# Minibinder designs against an OTU domain-containing protein from Cacopsylla melanoneura

Target sequence: MHVKIDDTNLNVERVPIKADGACLFNMLSMAMFGNESQSIVVRSRIVRHVVENYNDYSNFIIRSHYAAQDENNNNCIEREIRETPLSSDEYHELMMKPYTFGTFVELSVASKIFQRRVYVFEKSGLSLACLMKLGEPQWPMIIAMFSGDRTKGHFDMLKPVLSAVYKVLGSLSLK

Starting binder sequence: MSEESKKEVLDALRKVGVHFNRNGVPPNPKTERLIEVFYLLNEHGKKIKAGEEVDEEEALRYLKEAKELYEEVTQ

The two are predicted to dock like this:
């Protein structure tokens, strides 16, 4: 399959990730360590960074996304704006549970603290559309595929097929 | 800085932050600028919450830009 990164087509293969509540962290473990076994460590580092810098992140934090009961209704955005975000302690307690879903917030933090250039794609008809581009262009890439609804979606890793694509890309850094 | 202006800054930061949590940060110029302005404005928001002095002119410039971009992005 193909993704478009900075006007360049990249041939990629899907690397399946375990479909549980930890799939974002499982995917990051696979990308950085070649397996999913460091998922808990990855989660812990991300959560610690958010807690230590909570004033940078609190406005992104919504209660319904991190709660076990997260059936969204039609006006969730307006409700979340009015509701007080989770406290730093509440966030820590919820997010350190092994199967609490990670969000784009945690992925954004991962890009920053692990210094990885993160692209997220979603299936849009017959093609893949870019949902997110995180981090600095020179950082080694992590490429993910997101599927499902916005609150309980799944992340798989996408891995470049390097030989032909690398020659086309010239100076693109893959690490 | 007036209490009303402080509230407007904090309310805008919450609105924009919730928007990004729910929708991600798609790679288009307006969304990319909005997240950038969010971080610039949030430095002022942190000072407001701490009771510290804020460069009001700069904060209000970023507030105006964030509001305009938010309307464009959410339409």
């Amino acid at each position: 399959m193909h993704v478009k990164i900075d006007d360049t087509n990249l041939n990629v293969e899907r690397v399946p990730i375990k479909a549980d509540g930890a799939c974002l962290f499982n995917m990051l473990s696979m990308a950085m360590f070649g397996n999913e076994s460091q998922s808990i460590v990855v989660r812990s580092r991300i959560v610690r960074h958010v807690v230590e810098n909570y004033n940078d992140y609190s406005n992104f934090i919504i209660r319904s996304h991190y709660a076990a009961q997260d059936e969204n209704n039609n006006n969730c955005i307006e409700r979340e704006i009015r509701e007080t975000p989770l406290s730093s302690d509440e966030y820590h307690e919820l997010m350190m549970k092994p199967y609490t879903f990670g969000t784009f917030v945690e992925l954004s933090v991962a890009s920053k603290i692990f210094q990885r250039r993160v692209y997220v794609f979603e299936k849009s008809g017959l093609s893949l559309a870019c949902l997110m581009k995180l981090g600095e262009p020179q950082w080694p890439m992590i490429i993910a595929m997101f599927s499902g609804d916005r609150t309980k979606g799944h992340f798989d890793m996408l891995k470049p097929v390097l030989s032909a694509v690398y020659k086309v890309l010239g100076s693109l850094s893959l690490k | 800085m007036s209490e009303e202006s402080k509230k407007e800054v904090l309310d805008a930061l919450r609105k924009v932050g919730v928007h990004f949590n729910r929708n991600g940060v798609p790679p288009n110029p307006k969304t990319e600028r909005l997240i950038e302005v969010f971080y610039l404005l949030n430095e002022h928001g942190k000072k407001i919450k701490a009771g510290e002095e804020v460069d009001e002119e700069e904060a209000l410039r970023y507030l105006k830009e964030a509001k305009e971009l938010y309307e464009e992005v959410t339409q």

Every structure and effect reported here comes from computational prediction of the interface, and none is measured.

Design 1. The F38Y variant gives a predicted gain in affinity. In the binder's second helix, F38 rests against target N59 and F60. Tyrosine keeps both contacts and adds a hydrogen bond to N59, which probably explains the gain, although binder V18 loses its backbone bond to that residue. This becomes the working design.

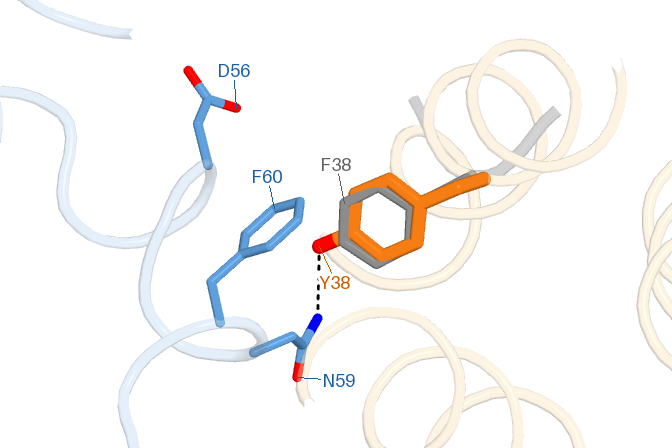
F38Y beside target D56, N59 and F60, with the old side chain in gray, the new one in orange and target residues in blue. Dashes in these pictures mark polar contacts in a single prediction; the discussion ignores those that don't recur across predictions.

Design 2. With R14N, the complex is predicted to form much less readily. From the first helix, R14 hydrogen-bonds to the target backbone at S58, N59, I61, E80 and E83, and lies against N59, I81 and P85. Asparagine only grazes this site, and binder K15 and V18 lose target I81. It seems too short to replace arginine, whose guanidinium group can donate to several backbone carbonyls at once.

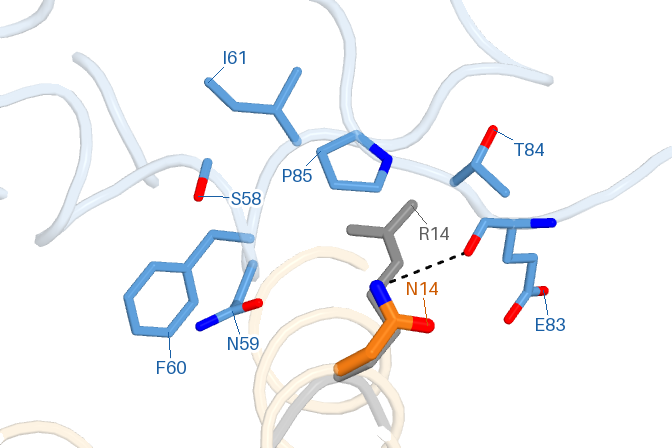
R14N with target S58, N59, I61, E83 and P85.

Design 3. Incorporating R14T, F20I and I35Y is expected to reduce affinity sharply. T14 makes none of the arginine's backbone bonds. I20, in the first helix, still meets target F60, while Y35, in the second, leaves F60 and brushes target S108 and L134. Losing R14 could be enough, given design 2, but the swaps are not separated.

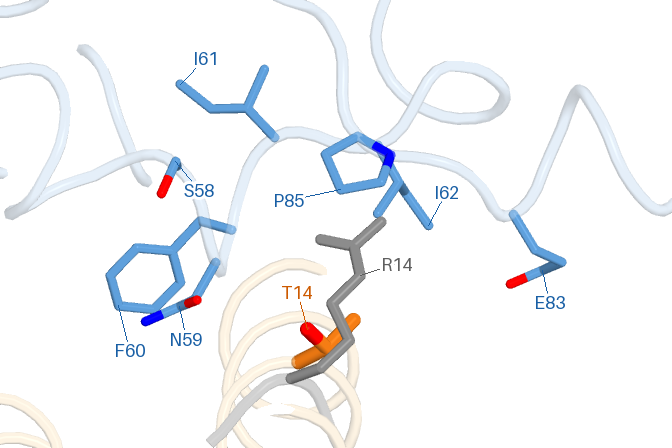
R14T with target S58, N59, I61, E83 and P85.

Design 4. The model estimates that L13Q greatly weakens binding. Both residues make only glancing contact with target N59 from the first helix, and binder N42 even gains a hydrogen bond to target D56. The contacts do not explain the loss. Leucine may help hold the binder's own helices together.

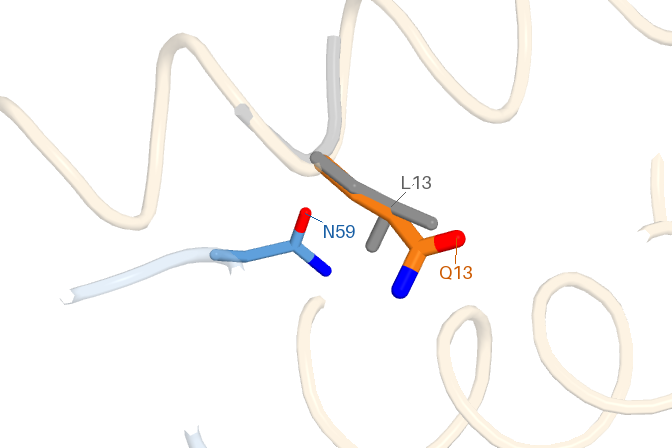
L13Q near target N59.

Design 5. For K46F, predicted affinity falls far below the working design. K46, in the second helix, lies against target N55 and forms a salt bridge with D56. The variant has no reliable binding pose. Phenylalanine cannot pair with aspartate, and removing the positive charge may also leave the repulsion between binder E43 and target D56 unbalanced.

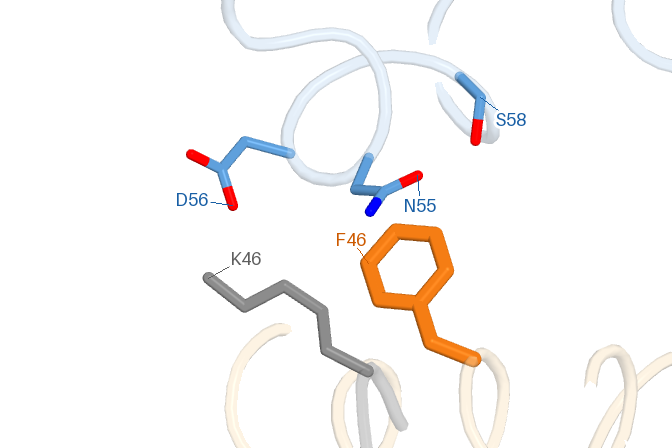
K46F with target N55, D56 and S58.

Design 6. The L13A, N21L and Y39N variant shows a large predicted loss of affinity. In the working design, N21 in the first helix hydrogen-bonds to the backbone of target F60 and contacts I62, while L13 and Y39 only skim target N59 and F60, respectively. The variant cannot be placed with confidence. A leucine side chain cannot make the N21 bond, but any of the swaps may contribute.

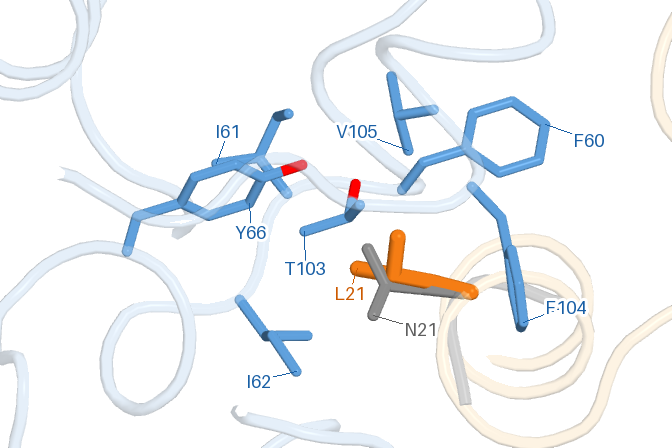
N21L laid onto the earlier design's pose, with target F60, I62, T103 and V105.

Design 7. With L13G, R14F and V25I, the complex is predicted to form far less readily. No dependable pose emerges. Phenylalanine lacks the hydrogen-bond donors of R14, and glycine tends to destabilize a helix. V25, in the binder's loop, bonds backbone to backbone with target L131 and contacts M132. The effect of isoleucine there cannot be judged in this combination.

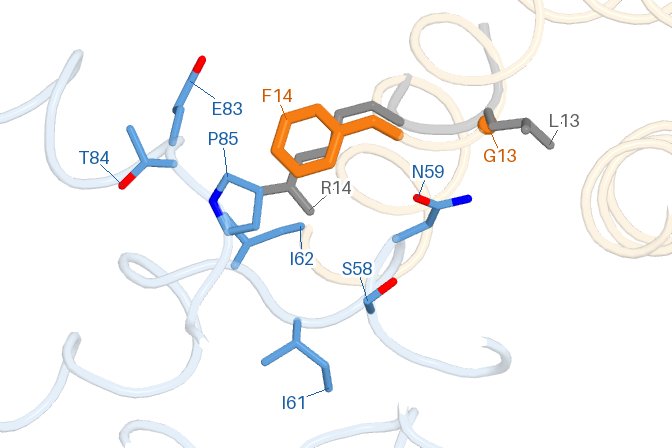
R14F and L13G with target S58, N59, I61, E83 and P85.

Design 8. Incorporating L13T is expected to lower affinity, though less severely than L13Q. Threonine, like leucine, hardly reaches target N59. Binder Y38 loses its hydrogen bond to N59, while binder N21 gains contact with target F60. Position 13 may therefore act indirectly, by positioning other binder side chains.

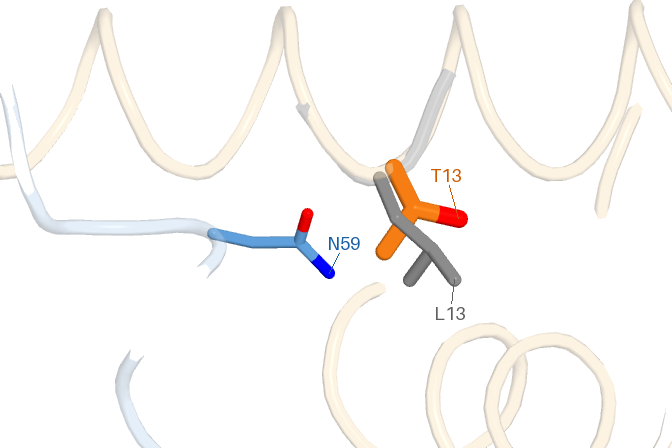
L13T near target N59.

Design 9. The model estimates that F20K strongly diminishes binding. F20 lies against target F60, as do binder I35 and F38's replacement, Y38. With lysine, the pose becomes uncertain. A charged side chain is probably a poor fit for this hydrophobic cluster.

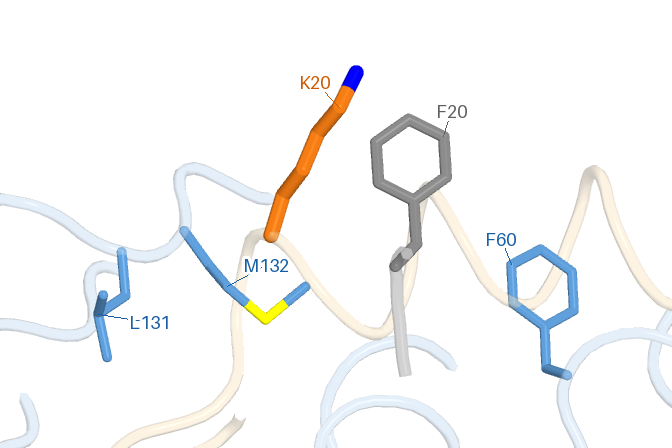
F20K laid onto the earlier design's pose, with target F60, L131 and M132.

Design 10. For L13Y, R14L and N21D, predicted affinity drops steeply from the working design. There is no trustworthy pose to inspect. Neither the leucine nor the aspartate side chain can donate the bonds that R14 and N21 make to the target backbone, and tyrosine may crowd position 13. Their separate costs are unknown.

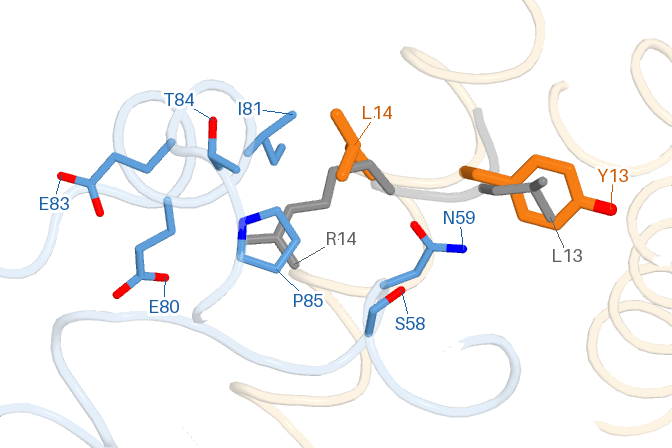
R14L and L13Y laid onto the earlier design's pose, with target S58, N59, E80, I81, E83 and P85.

Design 11. The Y38M variant gives a large predicted loss of affinity. Methionine still touches target F60 but gives up both the packing and the hydrogen bond with N59. Binder R14 also loses its bond to target E80, and binder V18 loses I81. New contacts from binder L13 to target N59 and binder K49 to target S58 do not compensate. A flat aromatic ring seems to fit here better than a flexible chain.

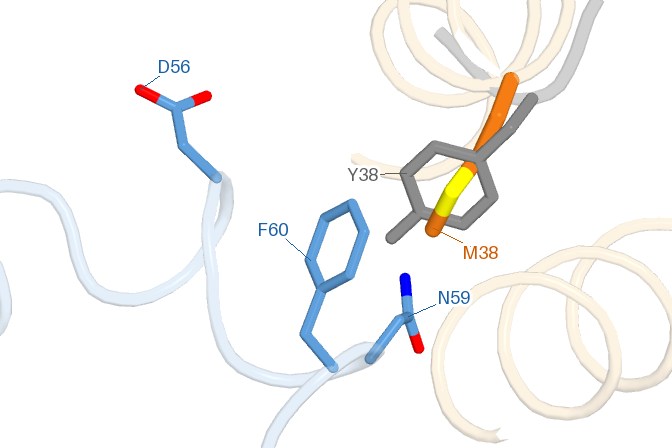
Y38M with target D56, N59 and F60.

Design 12. With K49H, the complex is predicted to form about as readily as before. K49, in the second helix, only brushes target S58 and N59, and histidine makes no consistent contact. The position appears peripheral, and the working design keeps lysine.

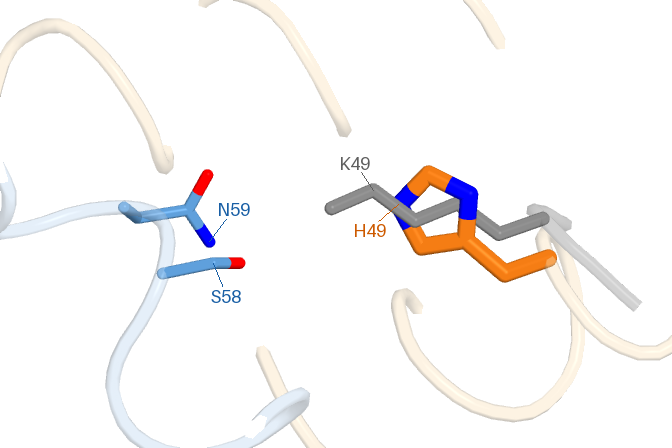
K49H near target S58 and N59.

Design 13. Incorporating V18R is expected to cut affinity substantially. V18, in the first helix, sits against target I62, E80 and I81. Arginine keeps I62, hydrogen-bonds to the backbone of E80 and I81, and makes a backbone-to-backbone bond with N59. However, binder R14 loses its bonds to target S58, N59 and I61. The second arginine seems to displace the first, so its new bonds come at a net cost.

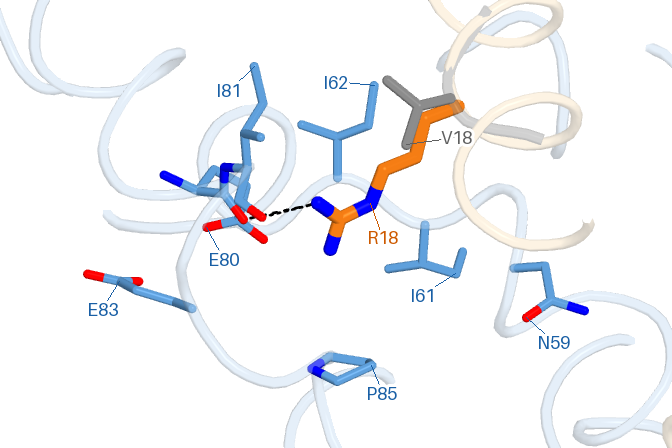
V18R with target N59, I61, I62, E80 and I81.

Design 14. The model estimates that R14Y greatly diminishes binding. The arginine's network of backbone bonds gives way to an unresolved pose. Tyrosine is long and has a hydroxyl, but it probably cannot serve so many carbonyls.

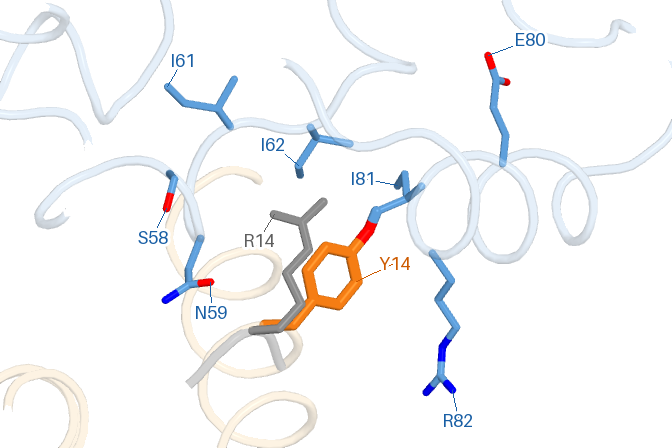
R14Y with target S58, N59, I61, E80 and I81.

Design 15. For V18L, N21Q and Y38G, predicted affinity is far below the working design. L18 keeps target I62 but trades E80 and I81 for H65. Q21 leaves F60 and I62, touching target H65 and hydrogen-bonding to T103 and the F104 backbone. G38 has no ring and scarcely meets F60. Binder R14 also loses its hold on target S58 and N59. The changes suggest a shifted binder, though no single swap can be blamed.

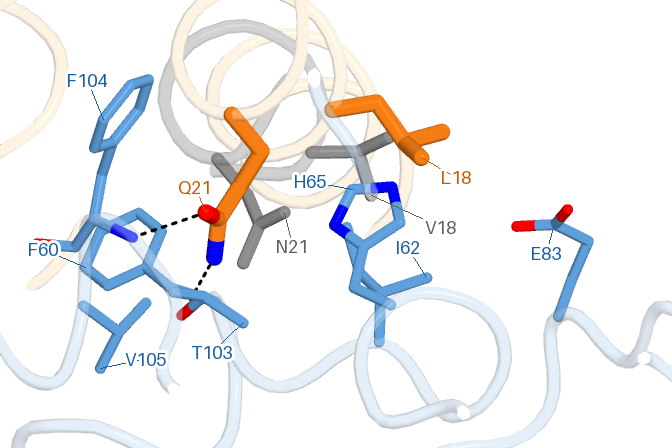
N21Q and V18L with target F60, I62, H65, T103 and F104.

Design 16. The R14K, R22E and I35L variant shows a large predicted loss of affinity. Lysine keeps the charge of R14 but none of its backbone bonds, suggesting that charge alone is insufficient. At the end of the first helix, E22 gives up the arginine's contact with target I77, salt bridge with E80 and backbone bond to R150, and touches I62 instead. L35 has no lasting contact with target F60. Each change could contribute.

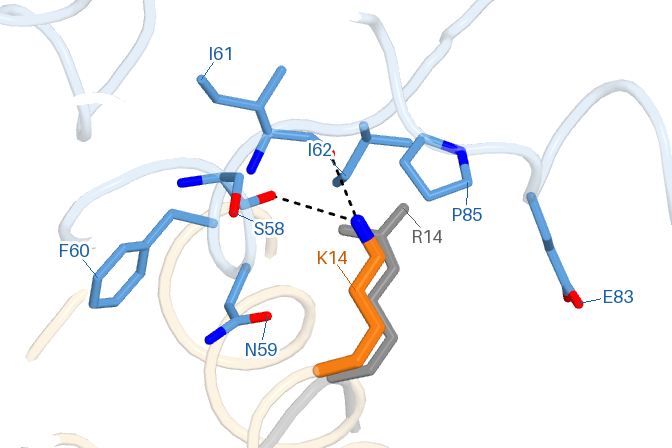
R14K with target S58, N59, I61, E83 and P85.

Design 17. With V25I, Y38F and N42Q, the complex is predicted to form more readily. I25 keeps the valine's contacts with target L131 and M132. F38 still rests on target N59 and F60 but lacks the hydrogen bond to N59. In the second helix, N42 only grazes the target, whereas the longer Q42 lies against D56 and hydrogen-bonds to its backbone and to N59. Glutamine may take over the role of the tyrosine hydroxyl, although no variant isolates it. All three swaps enter the working design.

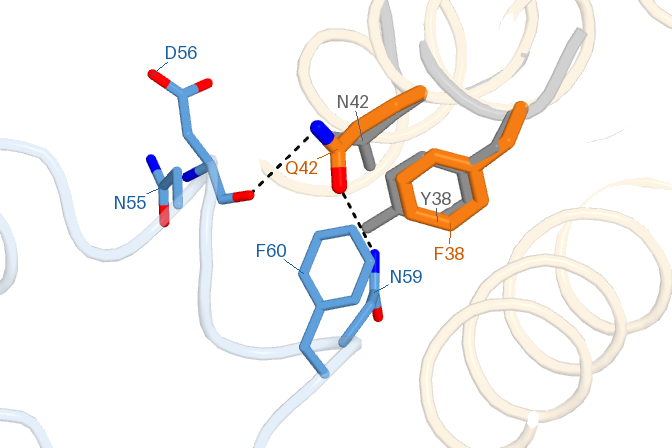
Y38F and N42Q with target N55, D56, N59 and F60.

Design 18. Incorporating K15L, G17A and N21L is expected to reduce affinity sharply. Before these first-helix swaps, K15 contacts target I81, G17 just skims N59 and F60, and N21 bonds to the F60 backbone while touching I62 and V105. Afterwards, no pose is credible. Losing the N21 bond or crowding the target with alanine could be responsible, but neither is tested alone.

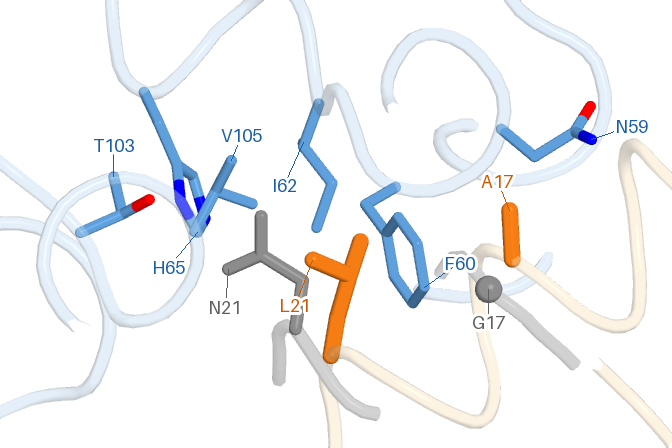
N21L and G17A laid onto the earlier design's pose, with target N59, F60, I62 and V105.

Design 17 is the best overall, with a confidently modelled interface and much better predicted binding than the start. Since position 38 returns to phenylalanine, it differs from the starting binder only by V25I and N42Q.

Final binder sequence: MSEESKKEVLDALRKVGVHFNRNGIPPNPKTERLIEVFYLLQEHGKKIKAGEEVDEEEALRYLKEAKELYEEVTQ

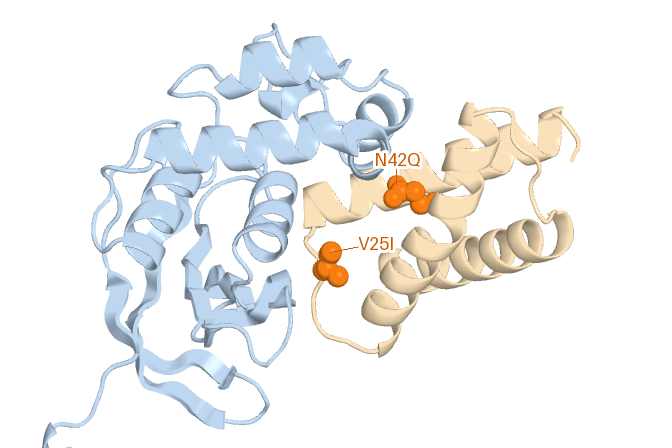
The final complex, with the target in pale blue, the binder in pale orange and side chains that differ from the start as orange spheres.

The predictions favor a binder with arginine at position 14, reaching the target backbone at S58, N59, I61, E80 and E83. Every design that replaces it fares far worse. Nearby, they favor a compact valine at 18 against target I62 and I81, and asparagine at 21 bonding to the F60 backbone, though N21 is only changed in combinations.

Target F60 is best matched by a hydrophobic cluster of binder F20, I35, Y39 and an aromatic ring at 38. A hydrogen bond to target N59, from Y38 or Q42, accompanies both predicted gains. The favored design also pairs binder K46 with target D56, R22 with E80 and E32 with K133, while I25 meets target L131 and M132. Of these, only K46 is tested alone.

The predictions argue against a charge at binder position 20, a second arginine at 18, methionine at 38 and phenylalanine at 46. They also favor keeping L13, despite its minimal contact with the target, while position 49 tolerates histidine.